Nanobody mutations against the phosphocarrier protein HPr

A histidine on a helix marks this site on HPr, a phosphocarrier protein from Bacillaceae. Around it lie prolines, greasy helical side chains, lysines and, farther along, an arginine. Nothing here has been measured: every structure and every outcome is a computed prediction.

The target sequence is: MIKKQFIVNKETGFARPAILLVSLAHPFASDIFLECRGKRINLKHSPKSIMDIMDLEIKPGTEIYLKAIGADEVQAIEMIKDSLIKNDYVQ

The starting nanobody is: QVQLVESGGGLVQPGGSLRLSCAASGSIADFDLMGWYRQAPGKQRELVAHINSYGFTRYADSVKGRFTISRDNAKNTVYLQMNSLKPEDTAVYYCNEVGFTVDPDDPNSVTYSDSWGQGTQVTVSS

Co-folded model of the target and the binder:
Amino acid sequence: MIKKQFIVNKETGFARPAILLVSLAHPFASDIFLECRGKRINLKHSPKSIMDIMDLEIKPGTEIYLKAIGADEVQAIEMIKDSLIKNDYVQ
Amino acid sequence: QVQLVESGGGLVQPGGSLRLSCAASGSIADFDLMGWYRQAPGKQRELVAHINSYGFTRYADSVKGRFTISRDNAKNTVYLQMNSLKPEDTAVYYCNEVGFTVDPDDPNSVTYSDSWGQGTQVTVSS
């Protein structure tokens, strides 16, 4: 199990970040979760996952956590981290 | 709404190959997940393969190594290359598209759609 914290960077809404997260999780064997405000959302249950993330109403400065459990958990978290930073979604 | 038209089904002998096509038309989503499901008589519809707008794929265990999903974004078409066909692959194959569109006036709002084709019969029999 690997878990990583992120601070949301930009008030552009979270629809595109939600789509990106669920899309990036798609090929990995690991279970991958977004955790925020005591809620945990499995990223591999599209489209429900996207809608559940939108219901969190994530804003700039919000703490979110990405958690992965499985054989490729390190690769999954590193890819997600790199993509979130590349798109300027997190600090 | 997206309209989906499947083609390429038919009758083939065990060990044979078929290529299914699914052409999408209508409203373009910002992101989509397209794929194939199948349903044999008396069974539930099951996932065969999907591919998303970024090109990432996922396969049912029963078809890995035998089936390949691909997409041609210029034609809005998804293909399923089915090799080494077995009698248990006999089913109606349905194309599916799940689309997500971000509201241009509200970046916190996403519209979801779920569209299905009419299905194409694949029969693997001696």
């Amino acid at each position: 199990m690997i878990k990583k914290q992120f601070i949301v960077n930009k008030e552009t809404g979270f629809a595109r970040p939600a789509i990106l997260l669920v899309s990036l999780a798609h090929p990995f064997a690991s279970d991958i979760f977004l955790e925020c405000r005591g809620k945990r959302i499995n990223l591999k249950h599209s489209p429900k996952s996207i809608m559940d993330i939108m219901d969190l109403e994530i804003k700039p400065g919000t703490e979110i956590y990405l958690k992965a459990i499985g054989a490729d958990e390190v690769q999954a978290i590193e890819m997600i981290k790199d993509s979130l930073i590349k798109n300027d979604y997190v600090q | 709404q997206v309209q989906l038209v499947e083609s390429g089904g038919g009758l083939v002998q065990p060990g044979g190959s078929l290529r299914l096509s699914c052409a999408a038309s209508g409203s373009i989503a910002d992101f989509d997940l397209m794929g194939w499901y199948r349903q044999a008589p008396g069974k539930q519809r099951e996932l065969v393969a999907h591919i998303n707008s970024y090109g990432f794929t996922r396969y049912a265990d029963s078809v890995k190594g035998r089936f390949t999903i691909s997409r041609d974004n210029a034609k809005n078409t998804v293909y399923l290359q089915m090799n080494s066909l077995k009698p248990e692959d006999t089913a109606v194959y349905y194309c599916n598209e799940v689309g997500f569109t971000v509201d241009p006036d509200d970046p916190n709002s996403v519209t979801y759609s779920d569209s299905w084709g009419q299905g194409t019969q694949v029969t693997v029999s001696s």

Residues are numbered sequentially along each chain, not by an antibody scheme. All mutations are in the binder, and each round alters the best design so far, called the reference.

Round 1. I need a binder at least as good as the reference. Does Y54A + Y112I clear that bar?

Result: No, it is predicted to fall short. In the reference, Tyr54 of CDR2 rests on the target's Ser23, and Tyr112 of CDR3 on its Pro47. With both rings replaced by smaller side chains, the binder cannot be placed reliably. Lost surface is a plausible cause, though neither mutation can be singled out.

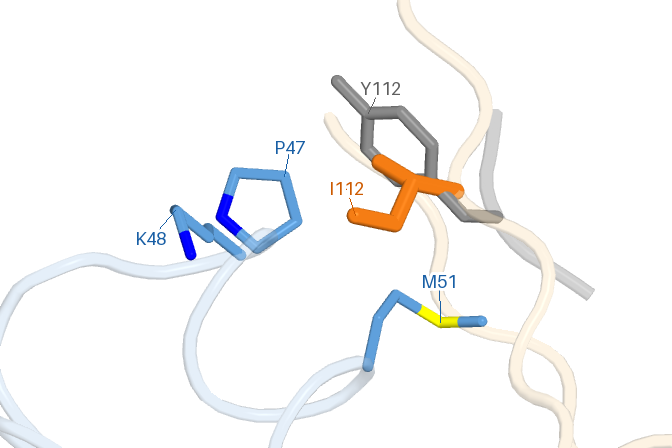
Y112I, overlaid on the reference pose beside Pro47, Lys48 and Met51, with the old side chain gray, the new one orange and target residues blue. In every panel, a dashed line is a polar contact in that particular model; the text counts only contacts that most of the models share.

Round 2. Were the binder to carry L33F + V110L, how would it fare?

Result: Likely far better than the reference. Leu33 of CDR1 touches only the target's His26, whereas Phe33 also reaches Val22, Ser23, Pro47 and Ile50. In CDR3, Leu110 keeps valine's contact with the target's Met51 and adds Ala15, Ile19 and Met54. Both larger side chains seem to cover greasy helical surface that was underused, although this round cannot divide the credit. The pair is carried forward in a new reference.

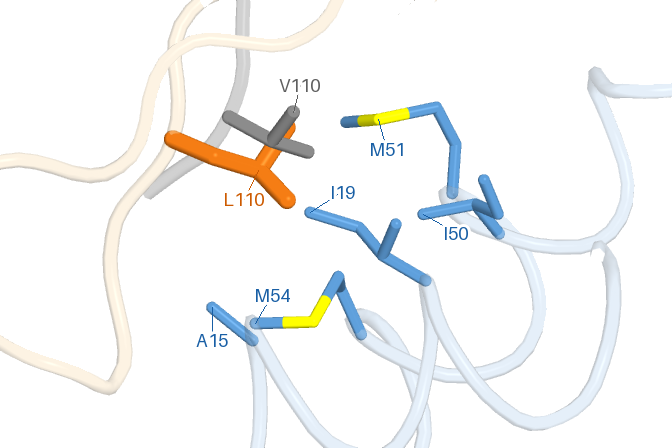
V110L among the target's Ala15, Ile19, Ile50, Met51 and Met54.

Round 3. Would F31M compromise the binder's hold on the target?

Result: Yes, probably severely. Phe31 of CDR1 lies against the target's Ile19, but methionine finds no lasting contact. The binder's Asn52 also loses its side-by-side contact with the target's Ser23, and Pro107 its backbone hydrogen bond to the target's Phe14. A rigid ring may steady this region in a way a flexible chain cannot.

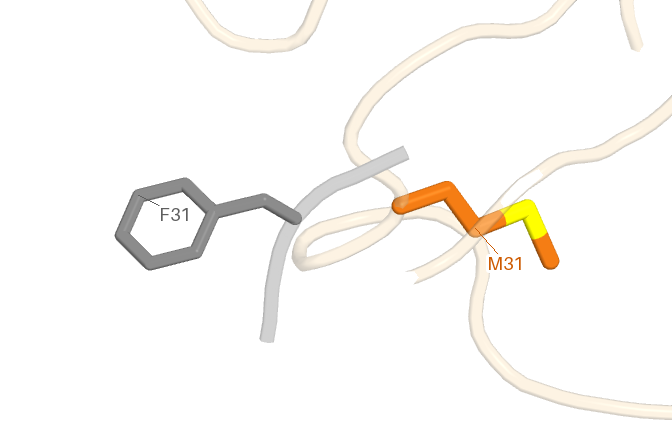
F31M, with the old binder overlaid on the new pose and no target residue near enough to draw.

Round 4. What happens to binding when the binder carries F33M?

Result: Binding probably deteriorates sharply. Phe33 spans the target from Val22, Ser23 and His26 across to Pro47 and Ile50, and with methionine no dependable complex emerges. Being hydrophobic is apparently not enough here; the broad, flat ring seems to matter.

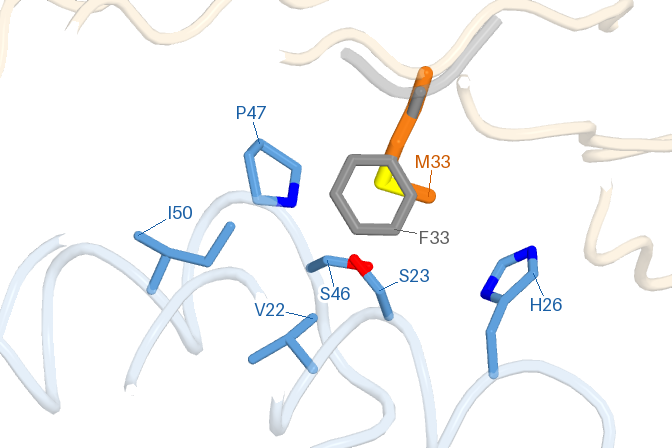
F33M beside the target's Val22, Ser23, His26, Pro47 and Ile50.

Round 5. Does the V98D variant at least match the reference?

Result: Yes, and it is predicted to surpass it. Valine and aspartate at this CDR3 position both touch the target's Pro47, while the binder's Phe100 loses touch with the target's Ile19. An acid might suit the neighborhood of the target's Lys48, but no salt bridge appears, so the contacts leave the gain unexplained. Asp98 joins the reference.

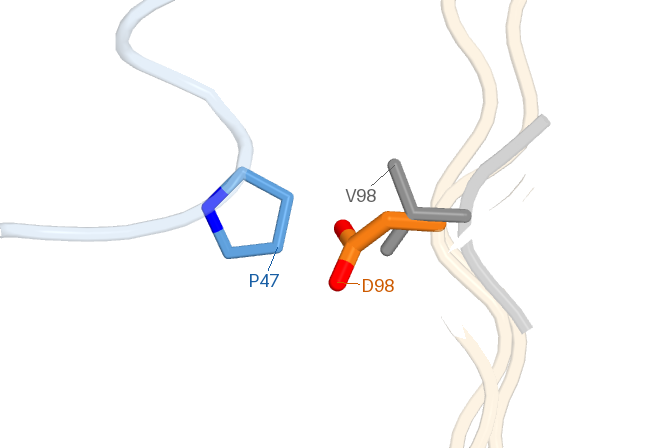
V98D next to the target's Pro47.

Round 6. How would a binder with V102D fare against the reference?

Result: Likely far worse. Val102 of CDR3 sits against the target's Ala15 and Arg16. Aspartate could in principle pair with that arginine, but this variant yields no trustworthy pose. In this setting, the charge apparently does not make up for the lost nonpolar contact.

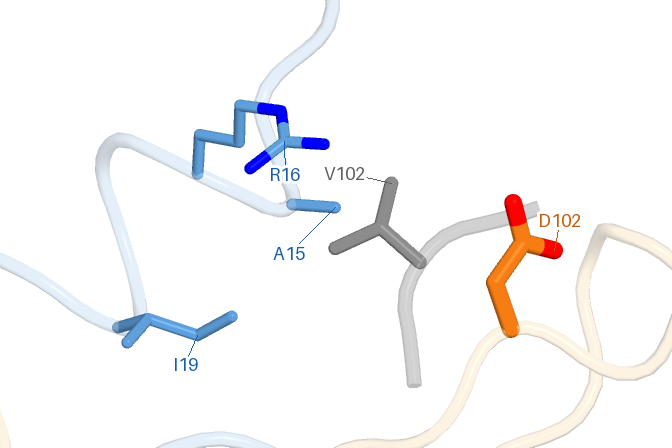
V102D, overlaid on the reference pose near the target's Ala15, Arg16 and Ile19.

Round 7. Is N108L likely to loosen the binder's hold?

Result: Yes, a large loss is predicted. Asn108 of CDR3 touches the target's Gly13 and hydrogen-bonds to the backbone of its Phe14. Leucine keeps the touch but cannot make the bond. The binder's Val102 and Pro107 also lose their links to the target's Ala15, suggesting that the asparagine pins this stretch of CDR3 in place.

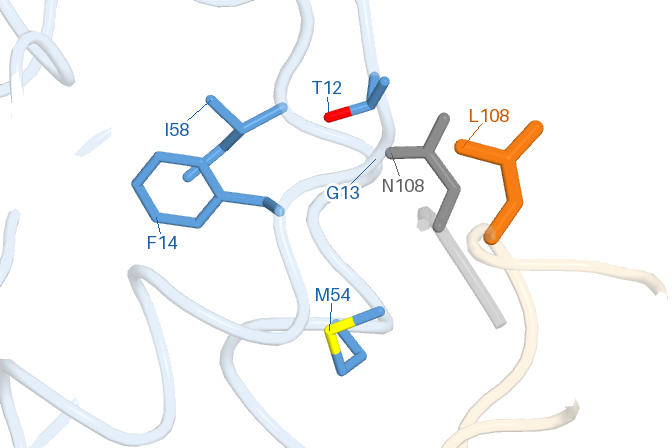
N108L near the target's Thr12, Gly13, Phe14 and Met54.

Round 8. What does H50Y do to binding?

Result: Binding probably becomes much weaker. His50 of CDR2 meets the target's His26 and Pro47. Tyrosine keeps both and even adds a hydrogen bond to His26, while the binder's Asn52 no longer nestles against the target's Ser23. The longer side chain may crowd its neighbors, but the contacts hardly account for so large a drop.

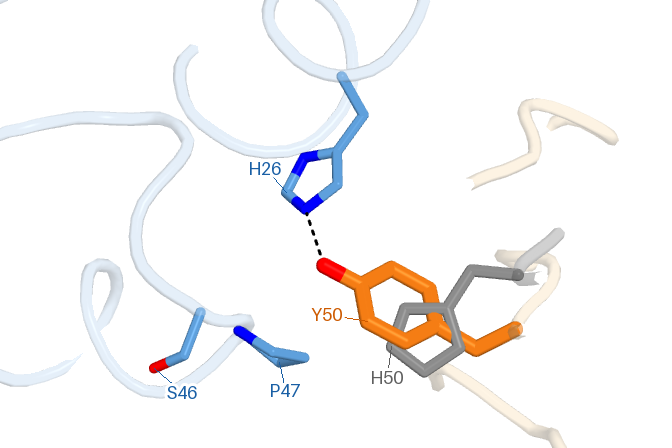
H50Y beside the target's His26, Ser46 and Pro47.

Round 9. The bar is still the reference. Does Y54L clear it?

Result: No, it is predicted to fall far short. Tyr54 covers the target's Leu20 and Ser23, whereas leucine makes no stable contact and the binder shifts position. The tyrosine's reach seems to help seat CDR2 on this helix, in keeping with round 1.

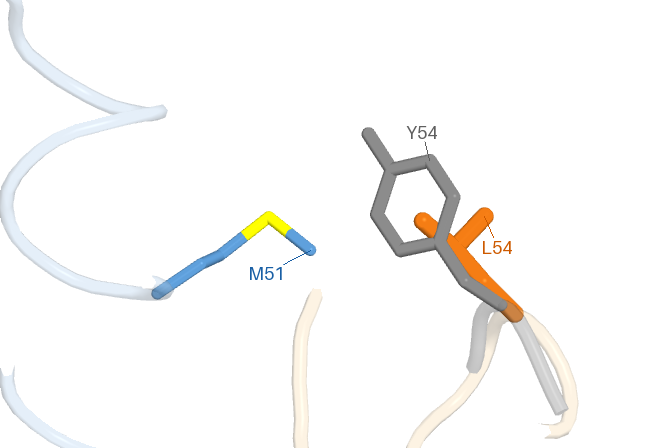
Y54L, with the old binder overlaid on the new pose and the target's Met51 drawn.

Round 10. If the binder carried F56G, how would it compare?

Result: Likely on par with the reference. Phe56 of CDR2 lies across the target's Leu24, Pro27 and Met79, while glycine only grazes Pro27. Meanwhile the binder's His50 gains a hydrogen bond to the target's His26, and Phe100 regains the target's Ile19. Either these gains compensate or the ring contributes little. The reference keeps Phe56.

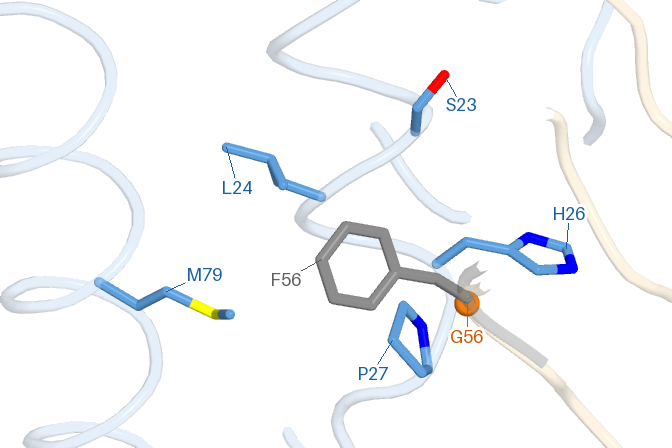
F56G near the target's Leu24, Pro27 and Met79.

Round 11. Would F56Y + D98I + F100M + Y112D compromise the hold?

Result: Yes, probably badly. Besides altering the ring at 56, this removes Asp98 from the target's Pro47, Phe100 from its Pro47, Ile50 and Met51, and Tyr112 from its Lys48 and Met51. No convincing pose remains. Stripping the CDR3 rings from that helix is a plausible cause, but the mutations cannot be judged separately.

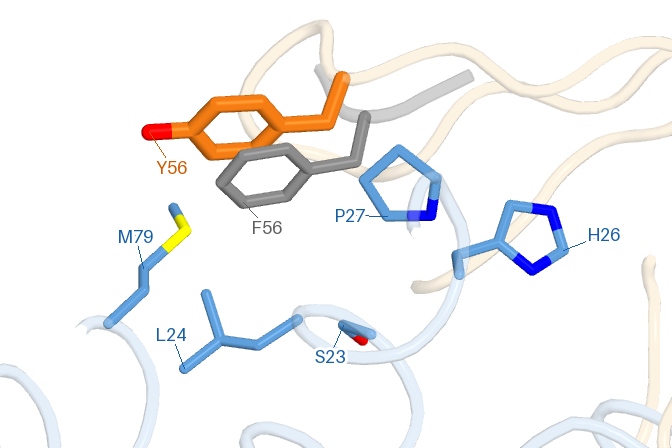
F56Y, overlaid on the reference pose near the target's Leu24, Pro27 and Met79.

Round 12. What happens to binding with V102D + P107G?

Result: Binding probably deteriorates greatly. Pro107 of CDR3 rests on the target's Thr12 and Gly13, and its backbone hydrogen-bonds to that of Ala15. Glycine should make the loop more flexible, but that does not rescue Asp102 here. As in round 6, the binder's placement is uncertain.

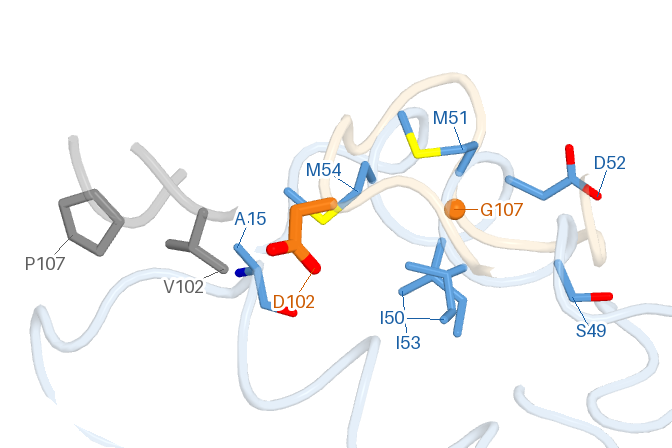
P107G and V102D, overlaid on the reference pose with target residues including Ala15, Ile50, Met51 and Met54.

Round 13. Is R58Y + S109I at least as good as the reference?

Result: No, it is expected to be far poorer. Arg58 of CDR2 lies along the target's His26 and Lys44, hydrogen-bonding to the histidine and to the lysine's backbone. Tyrosine merely brushes His26, and the binder's Phe33 loses the target's Val22 and Ser23. Position 109 stays clear of the target with either residue, so suspicion falls on losing the arginine, without proof.

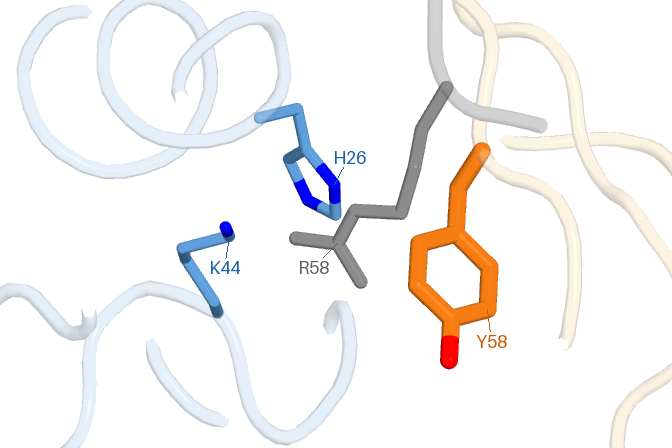
R58Y beside the target's His26 and Lys44.

Round 14. Were the binder to carry F33L, how would it fare?

Result: Likely far worse than the reference. Restoring the original leucine removes the ring that links the target's His26 and Pro47 patches, and no reliable pose is found. Leu110 is still present, so this supports a role for Phe33 in its own right.

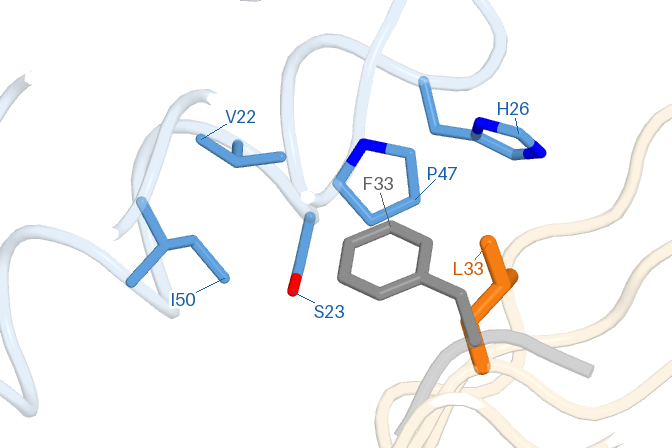
F33L among the target's Val22, Ser23, His26, Pro47 and Ile50.

Round 15. Would R58D weaken the binder's hold?

Result: Yes, it likely would. Arg58 sits close to the like charge of the target's Lys44, so an acid looks sensible. Yet aspartate only touches the target's His26, forms no salt bridge and gives up the hydrogen bonds. Arginine's length and bonding seem to outweigh the repulsion.

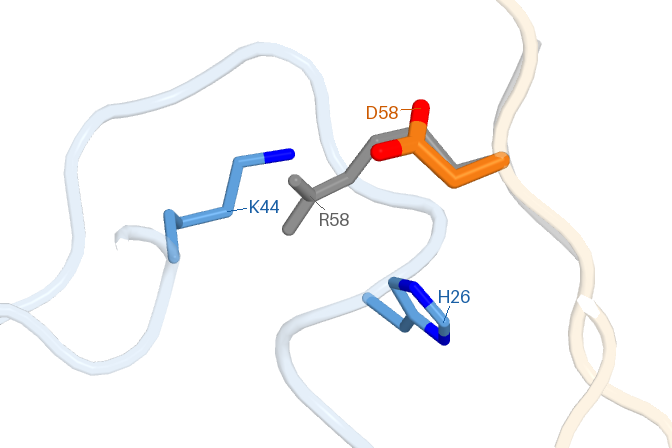
R58D near the target's His26 and Lys44.

Round 16. What becomes of binding under F100Y + Y112T?

Result: Binding probably suffers a steep decline, with no credible pose. Tyrosine brings a hydroxyl to where Phe100 meets the target's nonpolar Pro47, Ile50 and Met51. Threonine is much shorter than Tyr112, which covers the target's Lys48 and Met51. Either change could be responsible.

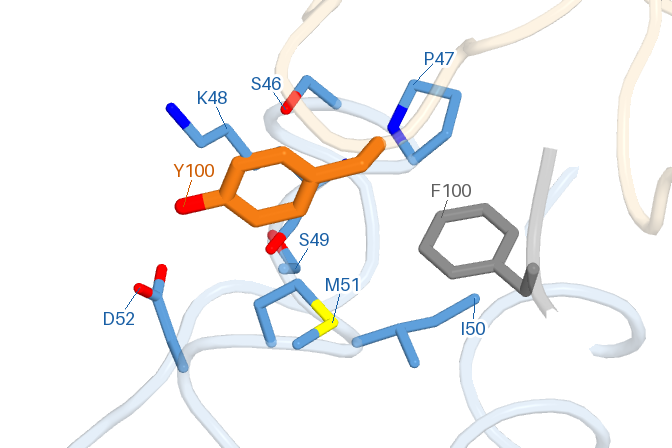
F100Y, overlaid on the reference pose near the target's Pro47, Lys48, Ile50 and Met51.

Round 17. Does F56L + V102D + P107G + S113Y meet the bar set by the reference?

Result: Yes, and it is predicted to exceed it. Asp102 trades valine's nonpolar contacts for a salt bridge with the target's Arg16. Gly107, which has the backbone NH that proline lacks, makes backbone hydrogen bonds with the target's Thr12, Phe14 and Ala15. Leu56 keeps the target's Leu24 and Pro27 but lets go of Met79, and Tyr113, like the serine before it, makes no persistent contact.

The same mutations at 102 and 107 fare badly in round 12, so they appear to depend on F56L, S113Y or both, for reasons the contacts do not reveal. The whole set enters the reference.

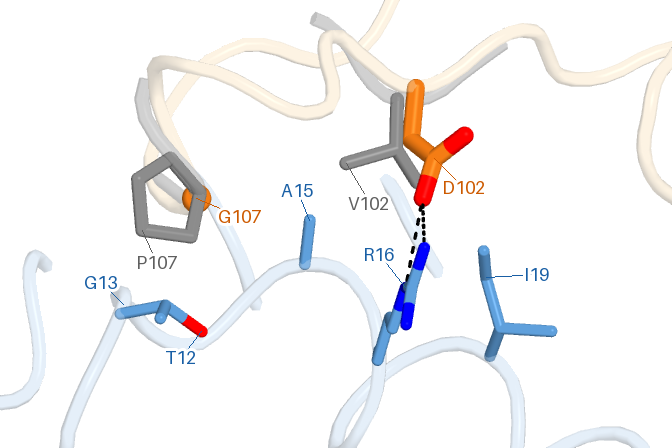
P107G and V102D beside the target's Thr12, Gly13, Ala15, Arg16 and Ile19.

Round 18. How would N108M fare relative to the reference?

Result: Likely worse. Like leucine in round 7, methionine still touches the target's Gly13 but forfeits the hydrogen bond to its Phe14 backbone. Both results suggest that this spot needs a polar partner.

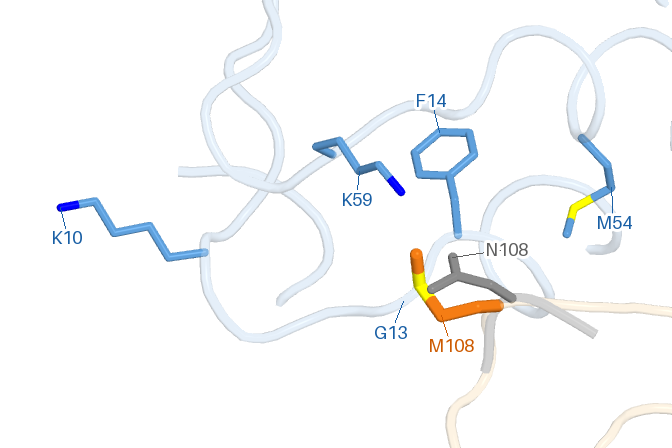
N108M near the target's Lys10, Gly13, Phe14 and Met54.

The best design overall comes from round 17 and carries L33F + F56L + V98D + V102D + P107G + V110L + S113Y. It is predicted to bind far better than the starting nanobody, with a confidently modelled interface.

Its sequence is: QVQLVESGGGLVQPGGSLRLSCAASGSIADFDFMGWYRQAPGKQRELVAHINSYGLTRYADSVKGRFTISRDNAKNTVYLQMNSLKPEDTAVYYCNEDGFTDDPDDGNSLTYYDSWGQGTQVTVSS

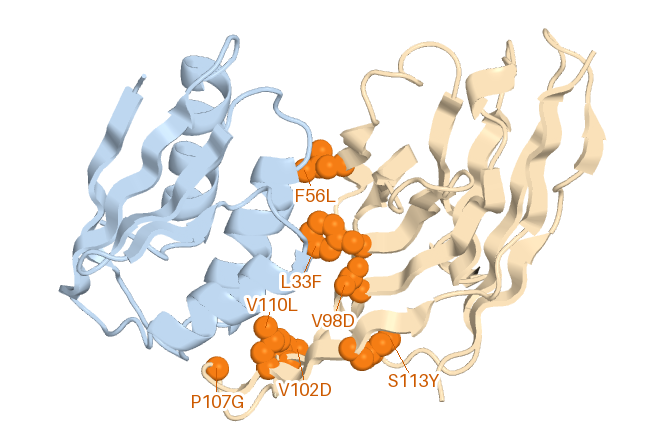
The final complex, with the target pale blue, the binder pale orange and side chains that differ from the start as orange spheres.

What does this target want from a binder? The predictions favor aromatic rings over its helices: Phe33 between the target's His26 and Pro47, Phe31 on Ile19 and Tyr54 on Leu20 and Ser23. Phe100, Leu110 and Tyr112 cover the surface around the target's Met51, though none is changed alone. Position 56 is more forgiving, accepting even glycine.

Among polar residues, the predictions favor a compact His50 and a long, hydrogen-bonding Arg58 at the target's His26, Asp98 beside its Pro47, and Asn108 against its Phe14 backbone. Asp102 and Gly107 suit the target's Arg16 and the adjoining loop, but are favored only in company with Leu56 and Tyr113.

They argue against swapping the rings at 31, 33 or 54 for aliphatic chains, putting tyrosine at 50, making 108 greasy, or adding an acid simply because a positive charge is nearby.